Engineer: The target is kinesin light chain: MEQYQRALEIKLKALGPDHSSTAIGYDSIGNLFRDQGKFEDAMEQYQRALEIRLKALGPDHSSIASTCHCIGNVLSDQGKHEEAMEQYQRALEIKLKALGPDHSSTAITYHSIGNLLHKQGKYEDAMEQYQIA

The starting minibinder is: MSAREYALATLRLLRLFMKARKAGDEKAMEKALKSLEKLEKDLKKFMKKHGESEALKAILSFLRSTRSYAKEMIKIHKKHH

This is the structural model for those sequences.
Amino acid sequence: MEQYQRALEIKLKALGPDHSSTAIGYDSIGNLFRDQGKFEDAMEQYQRALEIRLKALGPDHSSIASTCHCIGNVLSDQGKHEEAMEQYQRALEIKLKALGPDHSSTAITYHSIGNLLHKQGKYEDAMEQYQIA
Amino acid sequence: MSAREYALATLRLLRLFMKARKAGDEKAMEKALKSLEKLEKDLKKFMKKHGESEALKAILSFLRSTRSYAKEMIKIHKKHH
């Protein structure tokens, strides 16, 4: 954690708060918070990355999709399946337009949506079984 | 249709289905499922004629997951309504 924060501080000083390399730094810290189960802290980092990328690159850039996918991962870990699906769908739409259907990053999002759909199916089926009297 | 068009069509149908499910619109849910089933059949024919790339296999998997989800949600909806 501390080495990533130090690298981000160097990037802020050298490149400024709105540079795309700074957004990569926030993504990296967000990923580390997610790995620690600190989902609110992860989300804060990804939102900062998203703001930078929207300002620097516009809403249709593939980097926007990358951040949306990361946000989807955290929401899925929190069990917020509807919100996670919205983020993954946004990511997939951008990736299909910007990278194409053959890109490995696009395929990762296909798989994430598929996995979430299976989880939602199992959740709804389990809820039905608990309600059977 | 192209690989891109199959993927975009699957995404559009997933969005339509989820909107219909949120609204409780069973007719719209069933229409979206039928469209997914047709799209899957068309994609399988396309892959047979033009070859099976890794991209097309991933899109078919995405489409199958979407159709399976839609079918399961309609089943649950009918049990409660």
């Amino acid at each position: 954690m501390e080495q990533y924060q130090r690298a981000l501080e160097i990037k802020l000083k050298a490149l400024g708060p709105d540079h795309s390399s700074t957004a990569i730094g926030y993504d990296s810290i967000g990923n580390l918070f997610r790995d620690q189960g600190k989902f609110e802290d992860a989300m804060e980092q990804y939102q900062r990355a998203l703001e930078i990328r929207l300002k620097a690159l516009g809403p249709d850039h593939s980097s926007i999709a990358s951040t949306c996918h990361c946000i989807g991962n955290v929401l899925s870990d929190q069990g917020k399946h509807e919100e996670a699906m919205e983020q993954y769908q946004r990511a997939l739409e951008i990736k299909l337009k910007a990278l194409g259907p053959d890109h490995s990053s696009t395929a990762i999002t296909y798989h994430s949506i598929g996995n979430l759909l299976h989880k939602q199916g199992k959740y709804e089926d389990a809820m039905e079984q608990y309600q059977i009297a | 249709m192209s690989a891109r068009e199959y993927a975009l069509a699957t995404l559009r149908l997933l969005r339509l289905f989820m909107k219909a499910r949120k609204a409780g619109d069973e007719k719209a849910m069933e229409k979206a499922l039928k469209s997914l089933e047709k799209l899957e059949k068309d994609l399988k024919k396309f892959m047979k004629k033009h070859g099976e790339s890794e991209a097309l296999k991933a899109i078919l998997s995405f489409l199958r997951s979407t159709r399976s989800y839609a079918k399961e949600m309609i089943k649950i909806h009918k049990k409660h309504h």

Analyst: Every structure and change in binding discussed here is a computed prediction, not a measurement.

Engineer: The first step swaps binder Ala3 to Met. In helix 1, the alanine rests against Pro101 in a target loop. What happens?

Analyst: The design ranks far higher and becomes the current lead. Met3 keeps Pro101 and also reaches target Asp102. Its long, flexible side chain probably covers loop surface that a methyl group cannot.

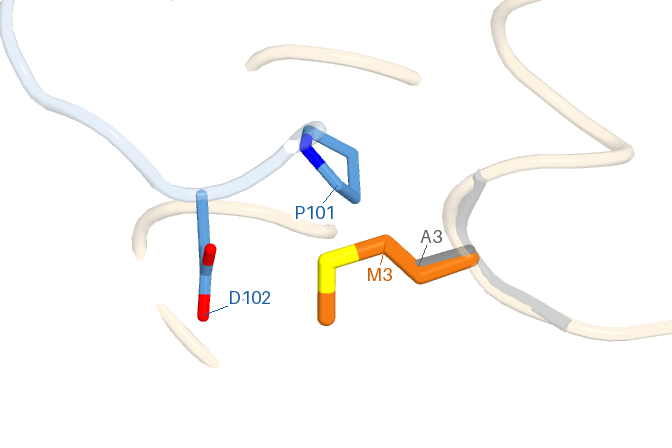
Binder Ala3 to Met beside Pro101 and Asp102, with the old side chain gray, the new one orange and target residues blue. Here and below, any dashes link polar atoms that lie close in one sampled model; the text follows the consensus of the predictions, so the two can differ.

Engineer: What about Met18 to Glu? That helix 1 methionine lies against target Met85.

Analyst: It ranks about level, so the lead stays. Glu18 loses Met85 and sits near the like-charged target Glu82. Binder Arg21 shifts its salt bridge from target Glu124 to Glu82, and binder Arg15 gains a hydrogen bond to target Gln89. These changes may offset each other.

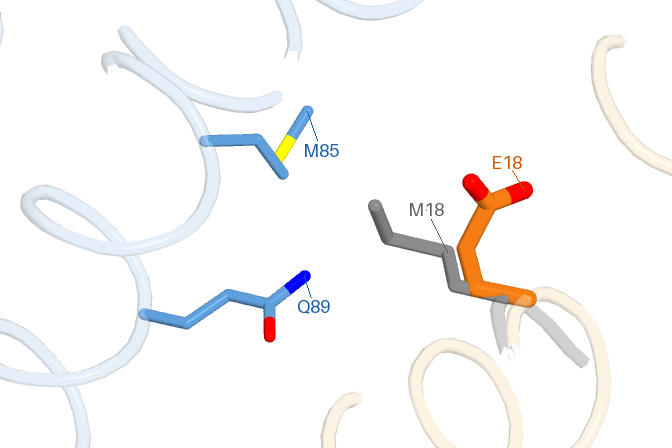
Met18 to Glu, with target Met85 and Gln89.

Engineer: Next come Ala55 to Leu and Met73 to Ala in helix 3. The old residues touch target Asp102 and Glu124, respectively.

Analyst: The pair ranks far lower, with no reliable placement of the binder. Leucine might crowd the loop, or alanine might leave a gap by Glu124, but their effects can't be separated.

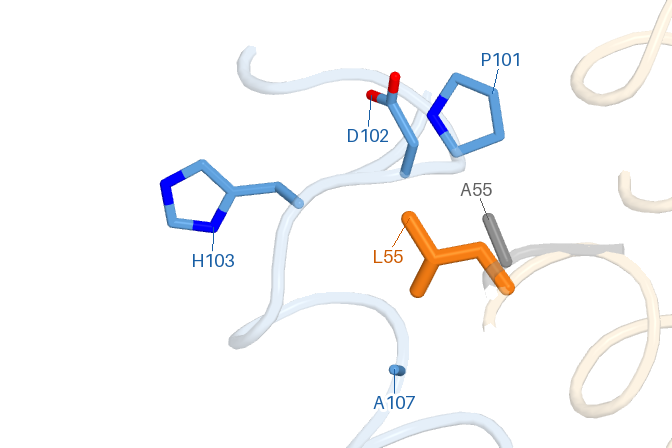
Ala55 to Leu, with target Pro101, Asp102, His103 and Ala107.

Engineer: And Leu14 to Pro with Ala58 to Met? Leu14, in helix 1, meets target Leu117, while Ala58, in helix 3, meets target Tyr110.

Analyst: This also ranks far lower, and the binding geometry becomes uncertain. Proline breaks a helix's backbone hydrogen bonding, making it a natural suspect, though the bulkier Met58 could contribute.

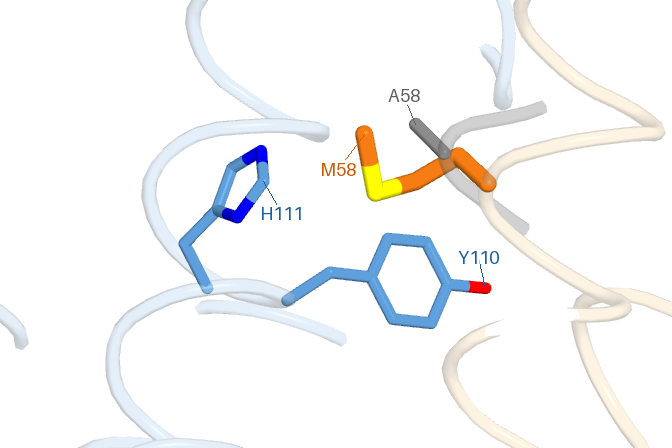
Ala58 to Met, with target Tyr110 and His111.

Engineer: In helix 3, Thr66 grazes target Leu117, and Tyr69 leans on target Leu117 and Gln120. How do Thr66 to Arg and Tyr69 to Thr fare?

Analyst: They rank far lower, without a dependable docked structure. Putting a large charged group beside a leucine and removing an aromatic ring could each spoil that patch.

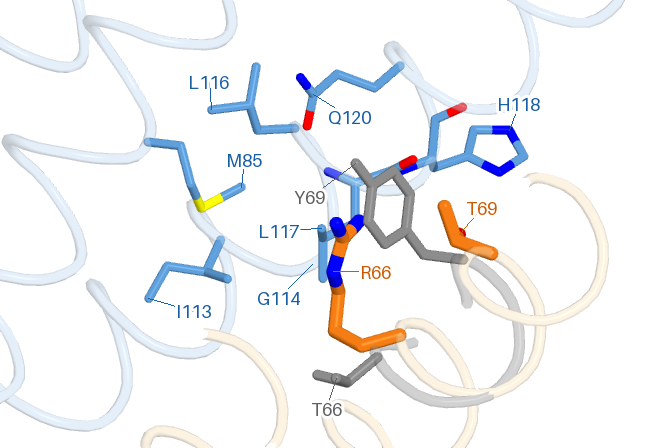
Tyr69 to Thr and Thr66 to Arg, overlaid on the earlier design's pose, near target Ile113, Gly114, Leu117 and Gln120.

Engineer: Now Arg4 to His and Ala58 to Asn. Arg4, in helix 1, contacts target Pro101, and Ala58 contacts target Tyr110.

Analyst: That ranks higher, and both swaps enter the current lead. His4 touches target Leu96 as well as Pro101, while Asn58 stays against Tyr110. Binder Leu8 loses Leu96, and binder Lys79 loosens from target Glu128. A compact ring may suit the nonpolar pair, but neither swap can claim the gain alone.

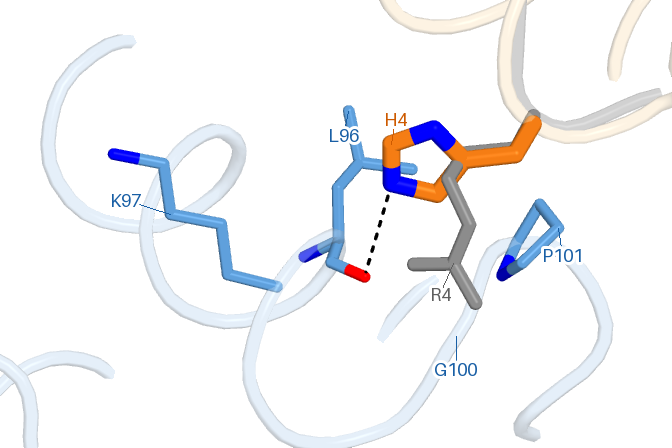
Arg4 to His, with target Leu96, Lys97, Gly100 and Pro101.

Engineer: What does Met18 to Glu do on this lead, where the methionine still meets target Met85?

Analyst: The ranking is essentially unchanged, and Met18 stays. Glu18 finds no lasting partner, and binder Arg21 loses its salt bridge to target Glu124. Neither that bridge nor the Met85 contact seems essential here.

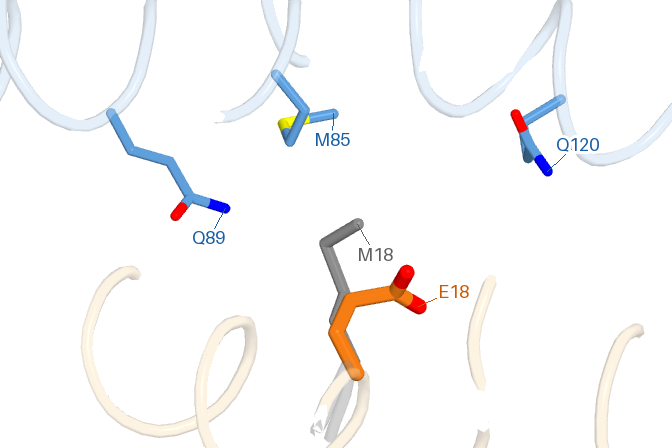
Met18 to Glu, with target Met85, Gln89 and Gln120.

Engineer: Then there's Leu14 to Val. In this lead, the leucine lies against target Gln89.

Analyst: Valine ranks far lower. It only brushes target Met85 and Gln89, and binder Arg15 stops nestling against Gln89. Valine is shorter and branches next to the backbone, so it may sacrifice both reach and helix stability.

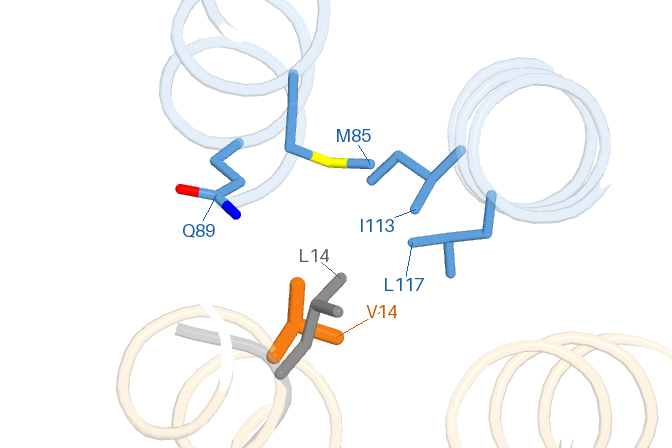
Leu14 to Val, with target Met85, Gln89, Ile113 and Leu117.

Engineer: How about Ser65 to Phe with Lys79 to Asn, both in helix 3? Ser65 skims target Gly114 and Leu117, and Lys79 skims target Glu128.

Analyst: Together they rank far lower. Phe65 presses against Gly114, while Asn79 remains in faint contact with Glu128. The ring may be too bulky so near the target's backbone, or losing a positive charge near Glu128 may matter.

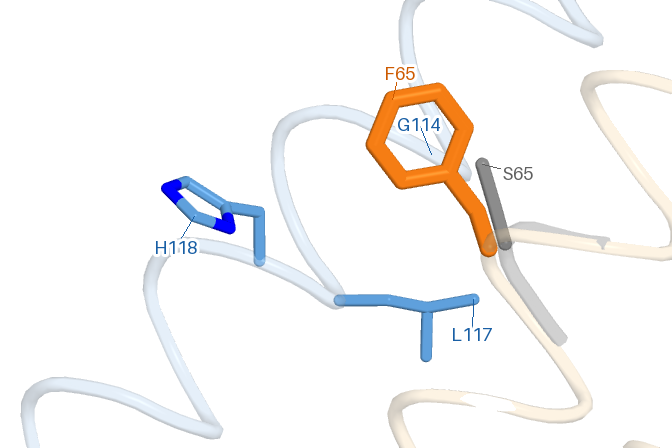
Ser65 to Phe, with target Gly114, Leu117 and His118.

Engineer: The next step pairs Met18 to Glu with Tyr69 to Phe. Met18 touches target Met85, and Tyr69 touches target Leu117 and Gln120.

Analyst: It ranks higher, and the current lead takes both. Glu18 now hydrogen-bonds to target Gln89, and Phe69 keeps the tyrosine's partners. Since Glu18 alone made little difference, the gain probably involves Phe69, whose ring has no hydroxyl to bury near Leu117. The new hydrogen bond appears only in this combination, so the swaps may cooperate.

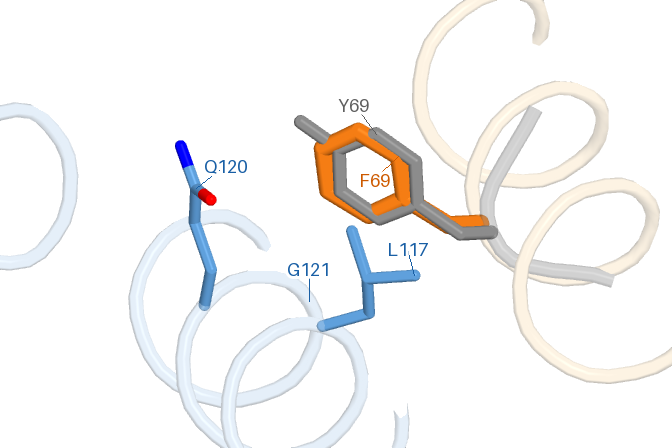
Tyr69 to Phe, with target Leu117, Gln120 and Gly121.

Engineer: What of Leu14 to Thr and Arg21 to Asn in helix 1? Leu14 now lightly contacts target Met85, Gln89, Ile113 and Leu117, while Arg21 forms a salt bridge with target Glu124.

Analyst: The variant ranks far lower and has no trustworthy binding arrangement. Threonine branches like valine, and asparagine cannot form a salt bridge, so either could be responsible.

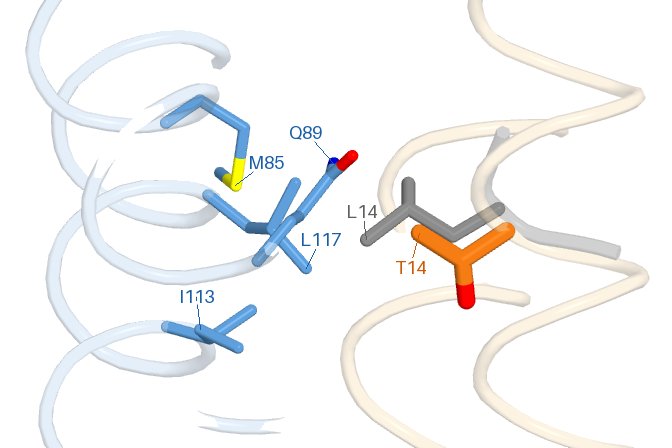
Leu14 to Thr, overlaid on the earlier design's pose, with target Met85, Gln89, Ile113 and Leu117.

Engineer: And Leu14 to Ser alone, starting from those same light contacts?

Analyst: It ranks lower. Ser14 hydrogen-bonds to target Gln89, but binder Arg15 loses its own bond there, and binder Leu8 regains target Leu96. Leucine's nonpolar bulk and helix preference probably both help. Serine costs less than valine did on the previous lead, so size alone is an unlikely explanation.

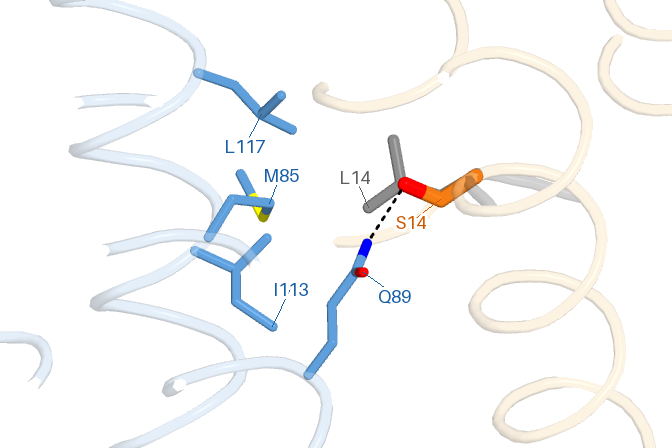
Leu14 to Ser, with target Met85, Gln89, Ile113 and Leu117.

Engineer: Consider Arg15 to Glu with Phe62 to Met. Arg15, in helix 1, has a hydrogen bond to target Gln89 and a salt bridge to target Glu93. Phe62, in helix 3, sits against target Leu92, Tyr110 and Ile113.

Analyst: That ranks far lower, leaving the binder's position unresolved. Glu15 would face a like charge, and methionine may fill the hydrophobic patch less well than a ring. Their shares of the loss are unknown.

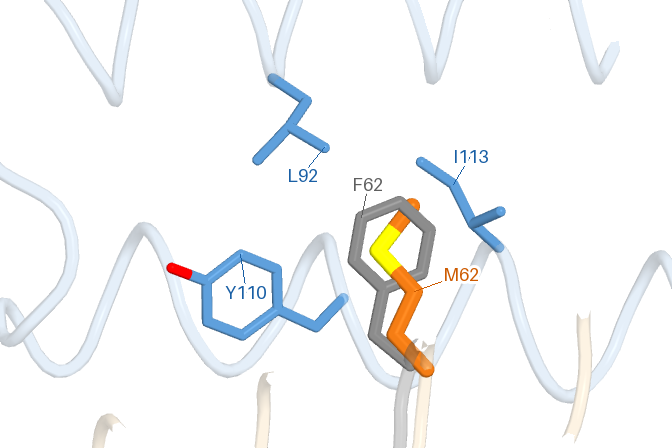
Phe62 to Met, overlaid on the earlier design's pose, with target Leu92, Tyr110 and Ile113.

Engineer: Binder Lys22 has glancing contact with target Glu82 and Glu86. What does Lys22 to Gly do?

Analyst: It ranks much the same, so Lys22 stays. Gly22 makes no persistent contact, while binder Leu14 settles against target Gln89. The lysine probably adds little at this edge of the interface.

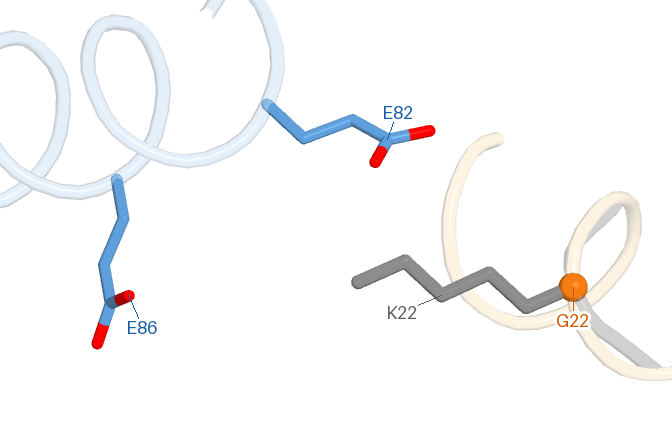
Lys22 to Gly, with target Glu82 and Glu86.

Engineer: Next are Arg15 to Trp and Lys79 to Glu. Arg15 engages target Gln89 and Glu93, and Lys79 just reaches target Glu128.

Analyst: The result ranks far lower. Trp15 only grazes Gln89, with neither the hydrogen bond nor the salt bridge, and Glu79 puts a negative charge beside Glu128. Both swaps remove positive charge opposite acidic residues, which plausibly explains their joint cost.

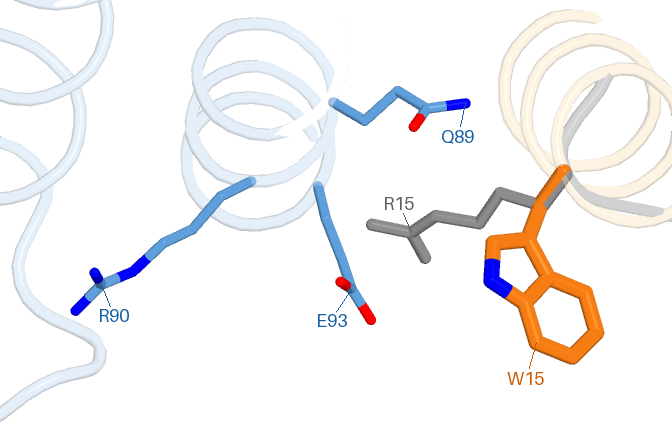
Arg15 to Trp, with target Gln89, Arg90 and Glu93.

Engineer: What about Met3 to Ala? The methionine spans target Pro101 and Asp102.

Analyst: Going back ranks lower. Ala3 keeps only Pro101, supporting the idea that the longer reach along the loop matters.

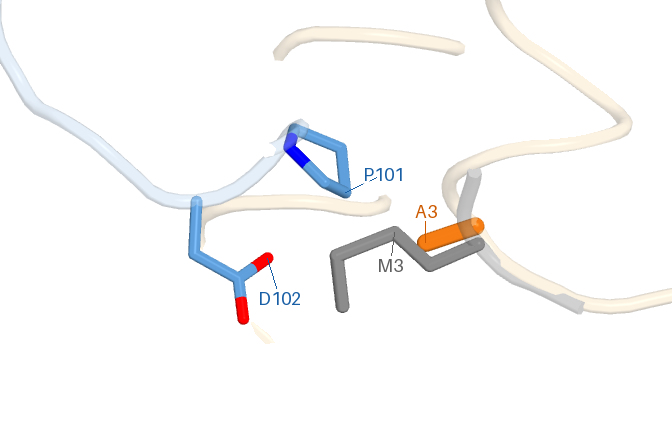
Met3 to Ala, with target Pro101 and Asp102.

Engineer: And Asn58 to Asp with Phe69 to His? Asn58 rests on target Tyr110, and Phe69 on target Leu117 and Gln120.

Analyst: This pair ranks far lower, although both positions keep their partners. Binder Arg15 loses its hydrogen bond to target Gln89, binder Leu14 moves against Gln89, and binder Arg21 trades target Glu124 for Glu82. A charge beside Tyr110 or a polar ring beside Leu117 may be costly to shield from water.

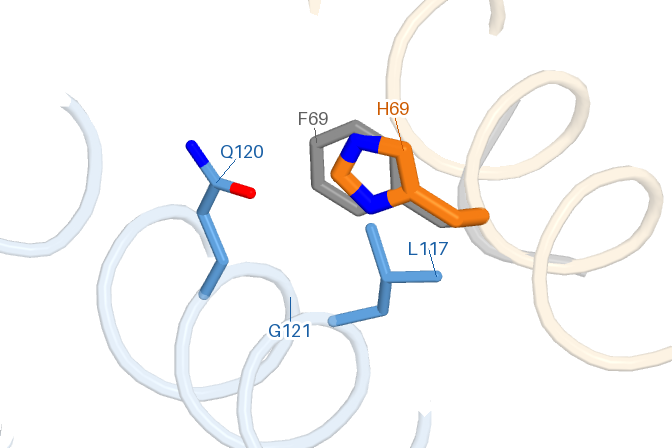
Phe69 to His, with target Leu117, Gln120 and Gly121.

Engineer: How does Asn58 to Val do, again starting from the contact with target Tyr110?

Analyst: It ranks lower, even though Val58 keeps Tyr110 and adds target Ala107. The contacts don't explain that, but valine's branched shape may fit poorly here.

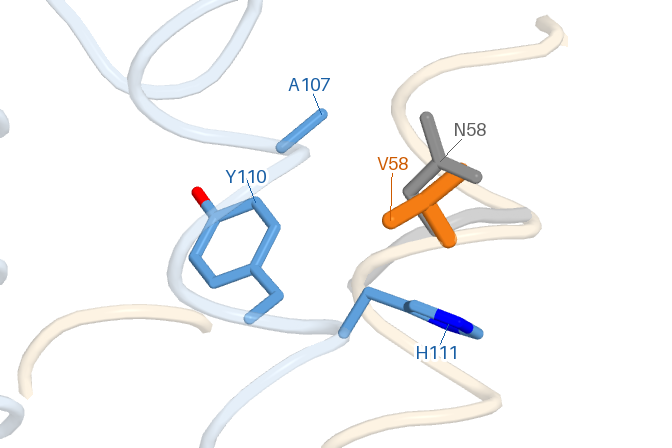
Asn58 to Val, with target Ala107, Tyr110 and His111.

Engineer: Which design is best overall?

Analyst: The one carrying Ala3 to Met, Arg4 to His, Met18 to Glu, Ala58 to Asn and Tyr69 to Phe. It ranks far higher than the start, with a confidently predicted interface.

Its sequence is: MSMHEYALATLRLLRLFEKARKAGDEKAMEKALKSLEKLEKDLKKFMKKHGESEALKNILSFLRSTRSFAKEMIKIHKKHH

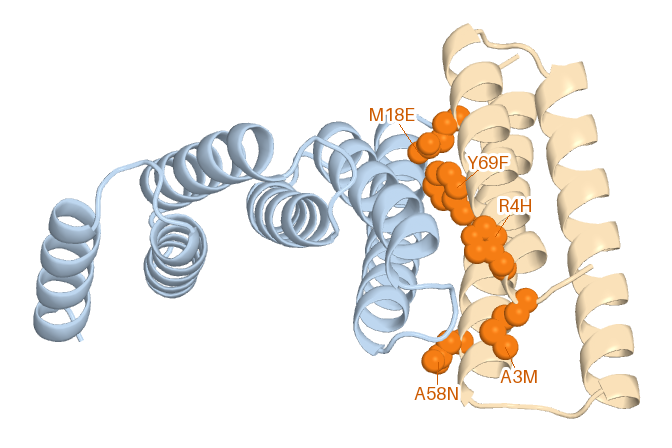
The whole final complex, with the target pale blue, the binder pale orange and side chains that differ from the start as orange spheres.

Engineer: So what does this target want from a binder?

Analyst: In helix 1, the predictions favor a long side chain at binder position 3, with methionine covering target Pro101 and Asp102, and leucine at 14. Binder Ala7 and Leu11, never varied, lie along target Leu96 and Leu92, respectively. Arg15 appears suited to target Gln89 and Glu93, though it was only replaced in paired swaps. Binder positions 18 and 22 look more tolerant.

In helix 3, the favored design has binder Phe62 against target Leu92, Tyr110 and Ile113, Phe69 against target Leu117, and Asn58 beside Tyr110. His4 and Asn58 are supported as a pair.

The predictions argue against valine or serine at binder position 14 and valine at 58. More tentatively, from paired swaps, they disfavor proline or threonine at 14, bulk at 55, 65 or 66, threonine or histidine at 69, and acidic residues facing target Glu93 or Glu128.